# Substitutions in a nanobody against a helix-turn-helix protein

The target is a helix-turn-helix type 11 domain-containing protein from Gammaproteobacteria.

Target sequence: MNISSDAKKKFDIIHVLSRTKKPTLQYISNETGIPESTLKRQIANLRNEYGMSISFVRDDDAEGKGRLGFYILHDWGIIDRTEFMQHYLKIDGYIR

Starting nanobody, numbered sequentially along the chain: EVQLVESGGGLVQAGGSLRLSCVASGIIISDNVIAWYRQPPGNERDWVATIYKSDLNYADSVKGRFTVSRDNAKNTLYLQMNSLEPEDTATYYCWDYDNDIWGQGTLVTVSS

Modelled complex:
Amino acid sequence: MNISSDAKKKFDIIHVLSRTKKPTLQYISNETGIPESTLKRQIANLRNEYGMSISFVRDDDAEGKGRLGFYILHDWGIIDRTEFMQHYLKIDGYIR
Amino acid sequence: EVQLVESGGGLVQAGGSLRLSCVASGIIISDNVIAWYRQPPGNERDWVATIYKSDLNYADSVKGRFTVSRDNAKNTLYLQMNSLEPEDTATYYCWDYDNDIWGQGTLVTVSS
């Protein structure tokens, strides 16, 4: 199965968001191998191109940490969650 | 045991307002990520809004019409819904992200 490099990045991000509680940008970067600046752009594209509802949730209680936070995937847009999880894990087995 | 109980649903005319409540037990509601979702008849659940501490996020479809607030003394989350439209008809749920616990839901019907 061949998918574009851009599609692979998007699918890897979706997978991390779907399986991890309170993932920070750094955590997603480490898990996917995607640089943080590219991650921000790809997440914006997931919102704009796939219609996904992804919020960045800030933690205001931490001293000097009002700029820290994590991502939540609320709504999968045009992607069916069940079909994605079934196919992503089966198809990506050589890489994962 | 964590429980969330929604209330305040009912029948309302288009253009009207309604306030929903979500009473929490077994958690301190201000410590957790809590969200409102809605499920229109025959459709999947849609995200409405999320609150975490002082941070609020809204779905585009409800921005400017719906407002989330919290009363920490009552351990209660509110959803104020203004300028209601027939498309807002749904069962509204609150959800505790941290524990993955849903309330039973409260039905809102907006008539034209």

All structures and outcomes here come from computer predictions of the interface, not from measurements.

## p.Lys53Leu and p.Asn99Leu

What do leucines do in the binder's CDR2 and CDR3? This candidate comes out far behind the starting design in the prediction, with no reliable pose. Lys53 forms salt bridges with target Asp59 and Asp61, while Asn99 only grazes target Lys21. Losing the positive charge is the likelier cause, though neither substitution is tested alone.

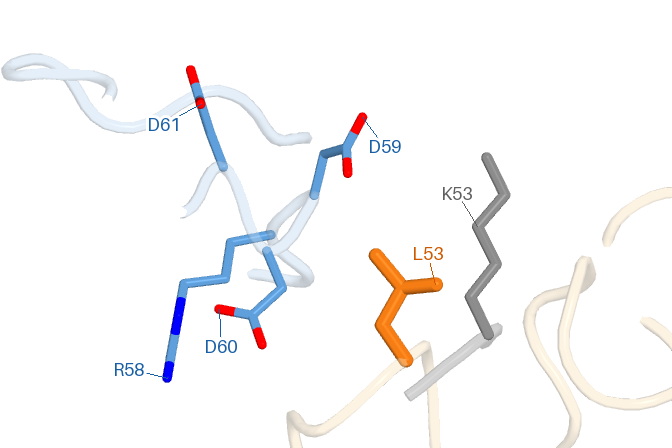
The site of p.Lys53Leu by target Asp59 and Asp61, with the old side chain gray, the new one orange and target residues blue. Dashes in these pictures mark polar contacts in a single prediction; the text counts only contacts that most of the models share.

## p.Asn57Phe

Does CDR2 suit an aromatic ring here? The candidate is expected to be a weaker binder. Asn57 rests on target Ser55, and phenylalanine extends that contact to Phe56 and Val57. However, binder Tyr37 loses a hydrogen bond to target His74, and Lys53 its salt bridge to target Asp59, which may outweigh the added packing.

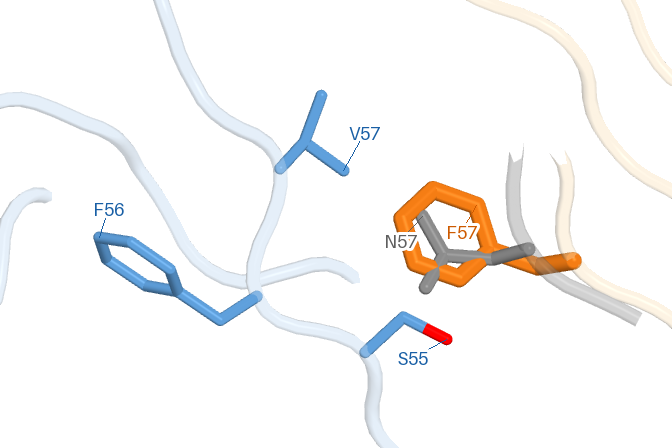
p.Asn57Phe beside target Ser55, Phe56 and Val57.

## p.Ser30Arg, p.Asp55His and p.Asn57Phe

What if that ring arrives with other substitutions? The trio comes out ahead in the prediction and becomes the current lead. Phe57 now packs against target Ser55, Val57 and His74. His55 keeps aspartate's hydrogen bond to the target's Arg58 backbone and packs on its Val57, while position 30 in CDR1 has no steady contact either way. The two rings may work together on this strand, but a contribution from Arg30 cannot be excluded.

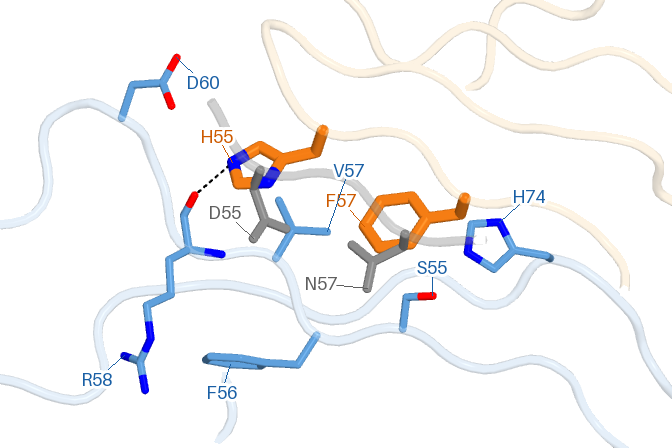
p.Asp55His and p.Asn57Phe near target Ser55, Val57, Arg58 and His74.

## p.Tyr52Leu

Can leucine stand in for this CDR2 tyrosine? Predicted binding is much weaker, and no dependable pose emerges. Tyr52 packs against target Lys22, Val57 and Phe70, a spread that the smaller leucine probably cannot cover.

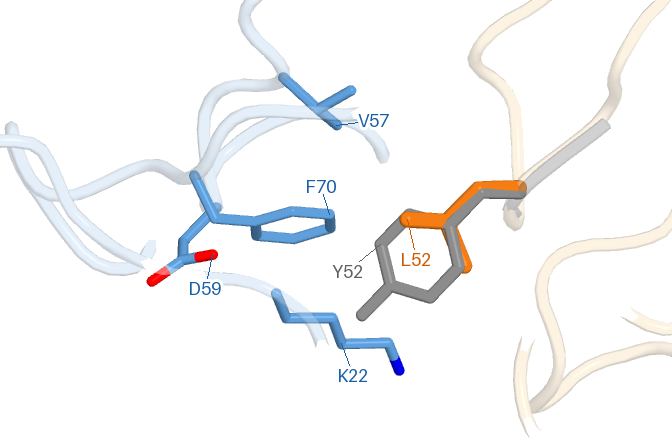
p.Tyr52Leu with target Lys22, Val57 and Phe70.

## p.Thr50Gln, p.Ser54Thr and p.Asp100Tyr

How do larger side chains fare across CDR2 and CDR3? The candidate falls far behind in the prediction, without a credible pose. Only Thr50 has a steady contact in the current lead, packing against and hydrogen bonding to target His74. The longer glutamine may not fit there, although the other substitutions could share the blame.

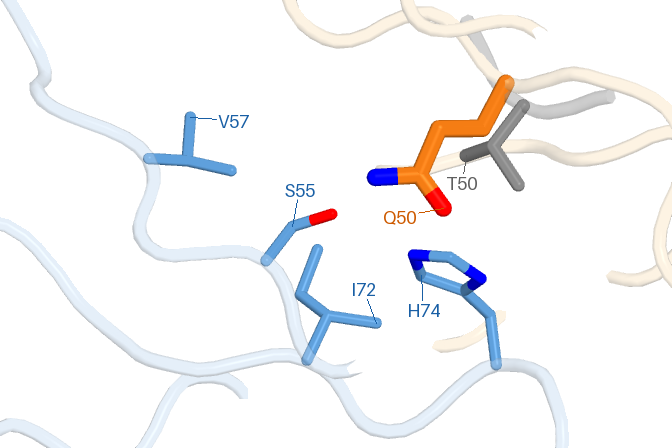
p.Thr50Gln near target Ile72 and His74.

## p.Val33Gly and p.Phe57Ile

What follows from trimming hydrophobic side chains in CDR1 and CDR2? A much weaker binder is expected, and its placement is uncertain. Glycine removes the side chain that touches target Ile72, while isoleucine replaces the ring lying on target Ser55, Val57 and His74. Either loss of packing could be responsible.

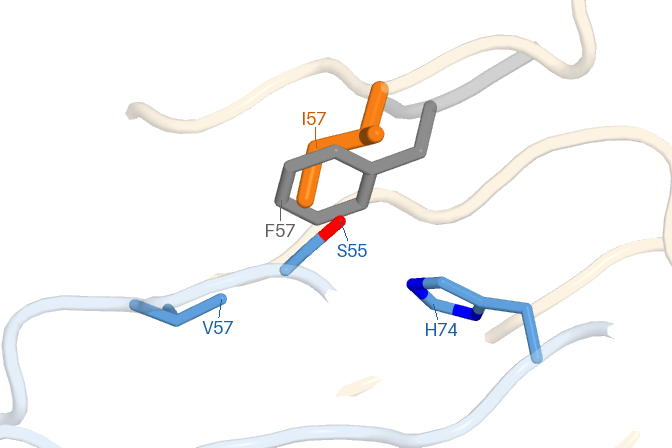
p.Phe57Ile beside target Ser55, Val57 and His74.

## p.Phe57Ser and p.Asp98Asn

How does the binder take to neutral, polar replacements? This pair lands far behind in the prediction. Ser57 keeps just a faint contact with target Ser55, and Asn98 in CDR3 cannot form aspartate's salt bridge with target Lys22. Binder His55 also loses its backbone hydrogen bond to the target, so several parts of the interface appear to loosen together.

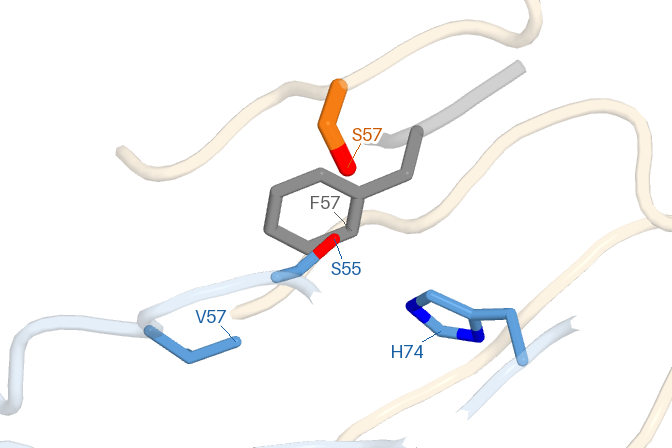
p.Phe57Ser with target Ser55, Val57 and His74.

## p.Tyr52Ile, p.Tyr97Asn and p.Asp98Gly

What happens when both tyrosines and an aspartate are exchanged? The model expects far weaker binding and settles on no trustworthy pose. Gone are Tyr52's ring, Tyr97's contacts with target Lys21 and Lys22, and Asp98's salt bridge to the latter. Given the leucine result, position 52 alone might explain this.

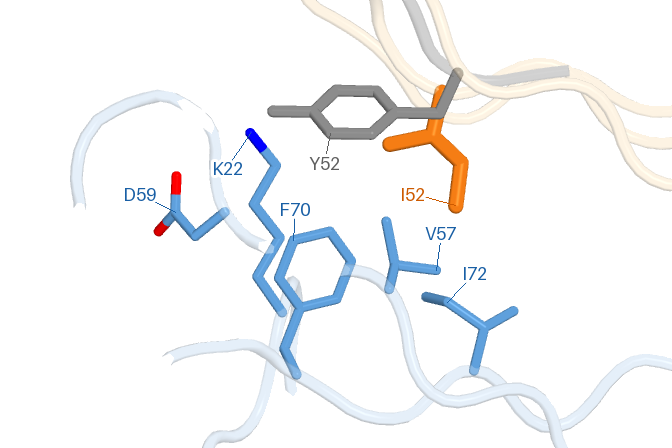
p.Tyr52Ile with target Lys22, Val57 and Phe70.

## p.Asn32Asp

Does a negative charge in CDR1 matter? The candidate is expected to be a stronger binder and becomes the current lead. Neither asparagine nor aspartate touches the target steadily, so the contacts do not explain the gain.

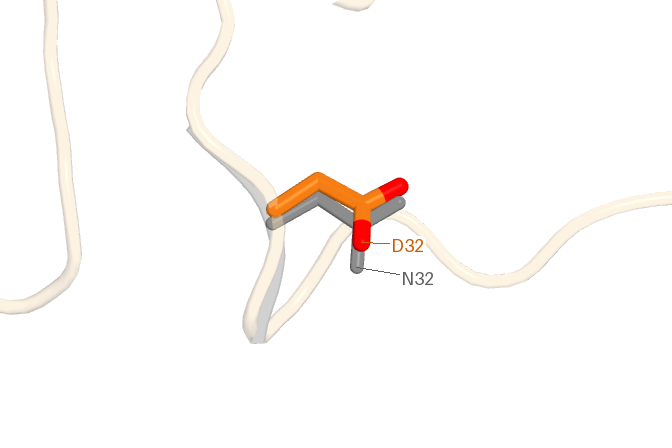
p.Asn32Asp, with no target residue close enough to be drawn.

## p.Asp31Gly, p.Tyr97Ser and p.Asp98Arg

What comes of altering CDR1 and reversing a CDR3 charge? The prediction is about level, and the current lead stays. Gly31 retains the hydrogen bond to target Lys22, which uses the binder's backbone. Ser97 gives up tyrosine's hydrogen bonds to the target's Thr20 and Lys22 backbone, and Arg98 trades the Lys22 salt bridge for packing on target Lys21. These CDR3 contacts seem dispensable, at least in this combination.

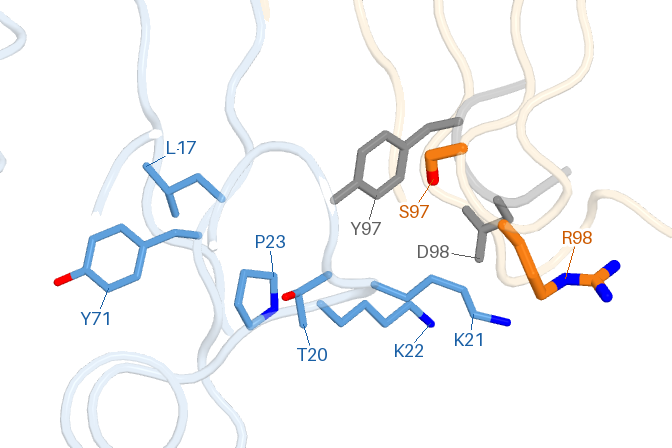
p.Tyr97Ser and p.Asp98Arg near target Thr20, Lys21 and Lys22.

## p.Ile34Met, p.His55Ser and p.Phe57Asn

How do smaller polar residues in CDR2 fare alongside a CDR1 methionine? They come out behind in the prediction. Ser55 still hydrogen bonds to the target's Arg58 backbone, but neither it nor Asn57 packs on target Val57, and Asn57 also misses target His74. Position 34 has no steady contact, so reduced coverage of the strand is the likelier explanation.

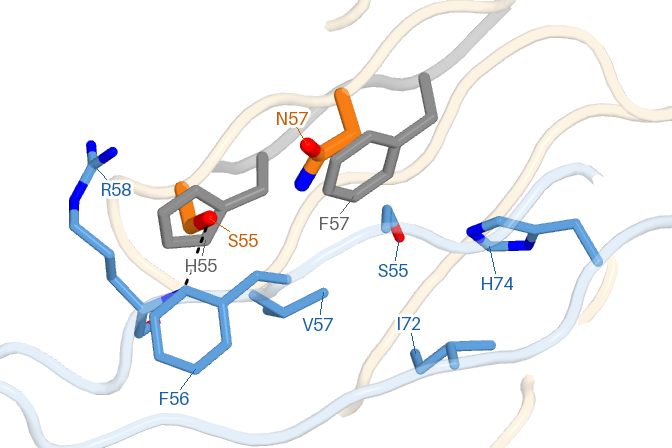
p.His55Ser and p.Phe57Asn by target Ser55, Val57, Arg58 and His74.

## p.His55Asp and p.Asp100Glu

What does restoring Asp55 while lengthening a CDR3 acid do? This candidate is expected to bind much more weakly. Asp55 only skims target Val57 and Arg58, losing the hydrogen bond, and Glu100 gains just a brush with target Lys21, where binder Tyr97 stops packing. Aspartate makes that hydrogen bond in the starting design, so its fit probably depends on its neighbors.

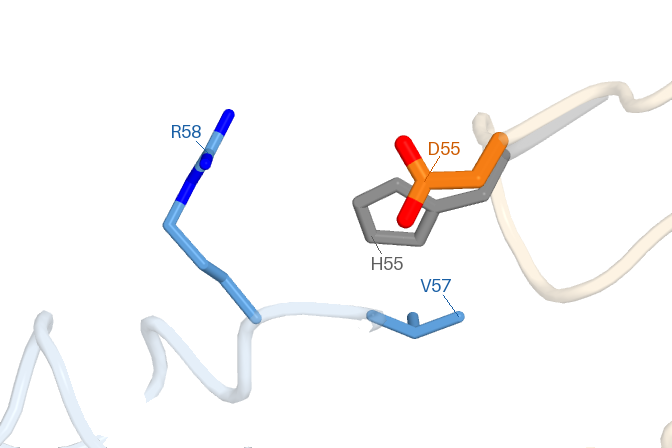
p.His55Asp beside target Val57 and Arg58.

## p.His55Glu and p.Phe57Leu

Can glutamate and leucine replace these CDR2 rings? The prediction puts them behind the current lead. Glu55 packs on target Val57 and Arg58 without histidine's hydrogen bond, and Leu57 makes only glancing contact with the strand. Hydrophobicity alone may not be enough at position 57, though the effects cannot be separated.

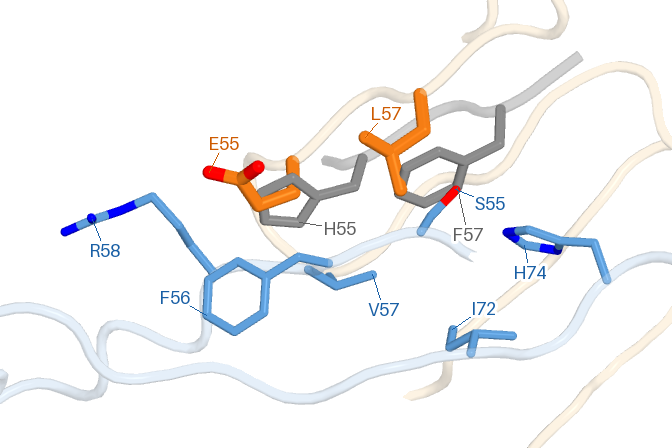
p.His55Glu and p.Phe57Leu near target Ser55, Val57 and Arg58.

## p.Ile34Leu and p.Tyr97Ser

What if Ser97 is paired with a conservative CDR1 substitution? The pair comes out ahead in the prediction and becomes the current lead. Neither new residue contacts the target steadily, so tyrosine's hold on target Thr20, Lys21 and Lys22 disappears, while binder Lys53 gains packing on target Asp59. A subtle repositioning is possible, but the contacts do not clearly account for the result.

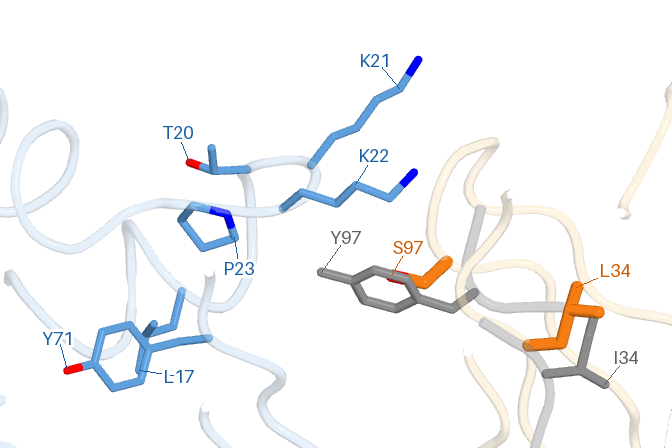
p.Ile34Leu and p.Tyr97Ser, with target Thr20, Lys21 and Lys22.

## p.Thr50Tyr

Is there room for a ring at this CDR2 position? A far weaker binder is predicted, with no convincing pose. Threonine fits against target His74 and hydrogen bonds to it. Tyrosine, like glutamine earlier, is probably too long for that space.

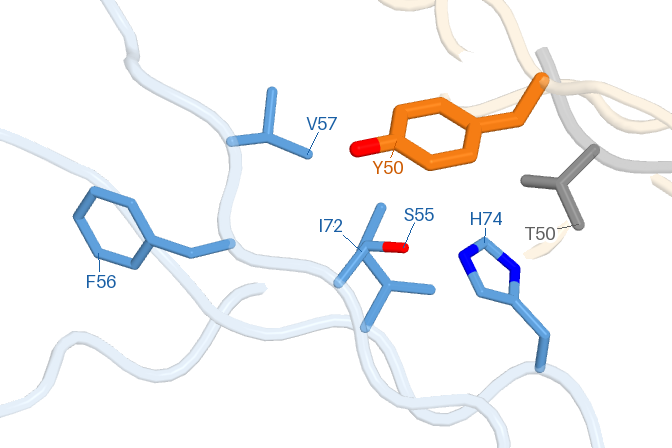
p.Thr50Tyr near target Ile72 and His74.

## p.Ile28Thr, p.Arg30Asp and p.Val33Leu

How does reworking CDR1 play out? The candidate trails in the prediction, so the current lead stands. Positions 28 and 30 have no steady contacts before or after. Val33 packs on target Phe70 and Ile72, whereas leucine keeps only Ile72, and binder Tyr52 loses target Val57. Leucine may disturb this cluster, although the charge reversal could also matter.

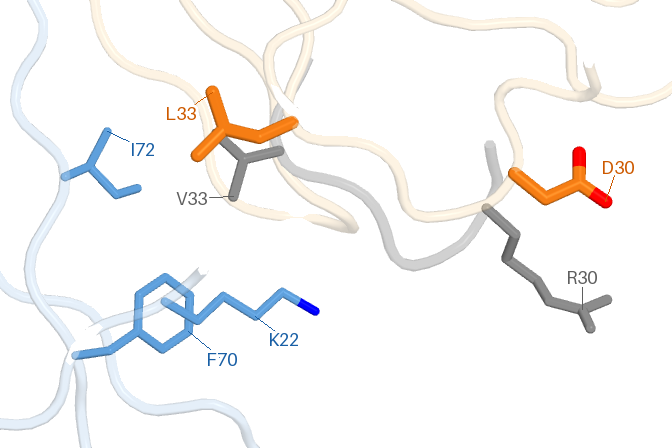
p.Arg30Asp and p.Val33Leu, with target Lys22, Phe70 and Ile72.

## What this target wants from a binder

The best design carries p.Ser30Arg, p.Asn32Asp, p.Ile34Leu, p.Asp55His, p.Asn57Phe and p.Tyr97Ser. It has a confidently modelled interface and is expected to be a much stronger binder than the starting nanobody.

Its sequence: EVQLVESGGGLVQAGGSLRLSCVASGIIIRDDVLAWYRQPPGNERDWVATIYKSHLFYADSVKGRFTVSRDNAKNTLYLQMNSLEPEDTATYYCWDSDNDIWGQGTLVTVSS

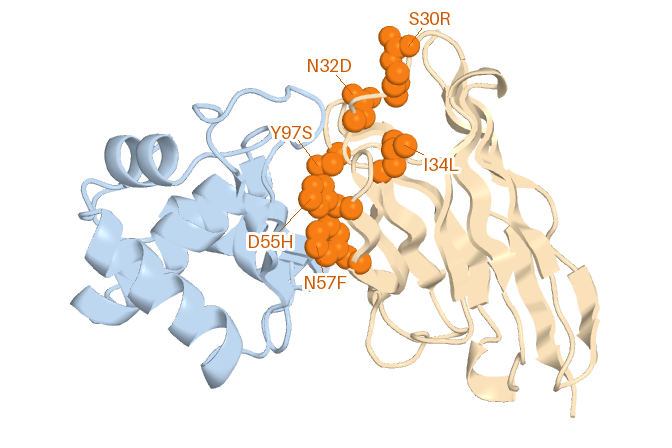
The final complex, with the target pale blue, the binder pale orange and side chains that differ from the start as orange spheres.

The predictions favor close packing on the target's strands, mostly through CDR2. On the binder, that means aromatic Tyr52 against target Val57 and Phe70, compact Val33 against target Phe70 and Ile72, and small, polar Thr50 at target His74, supported by framework Tyr37 and Trp47. Phe57 is favored in company with His55, which hydrogen bonds to the target's Arg58 backbone.

At the edges, the favored design matches charges, with binder Lys53 facing target Asp59 and Asp61, and binder Asp98 facing target Lys22, though the latter pairing appears replaceable. Position 97 needs no ring, and Asp32 helps for reasons the contacts leave open.

The predictions argue most clearly against bulk at binder position 50 and an aliphatic residue at 52. Less certainly, since these come with other substitutions, they disfavor removing Lys53's charge, resizing Val33 or giving up the paired rings at 55 and 57.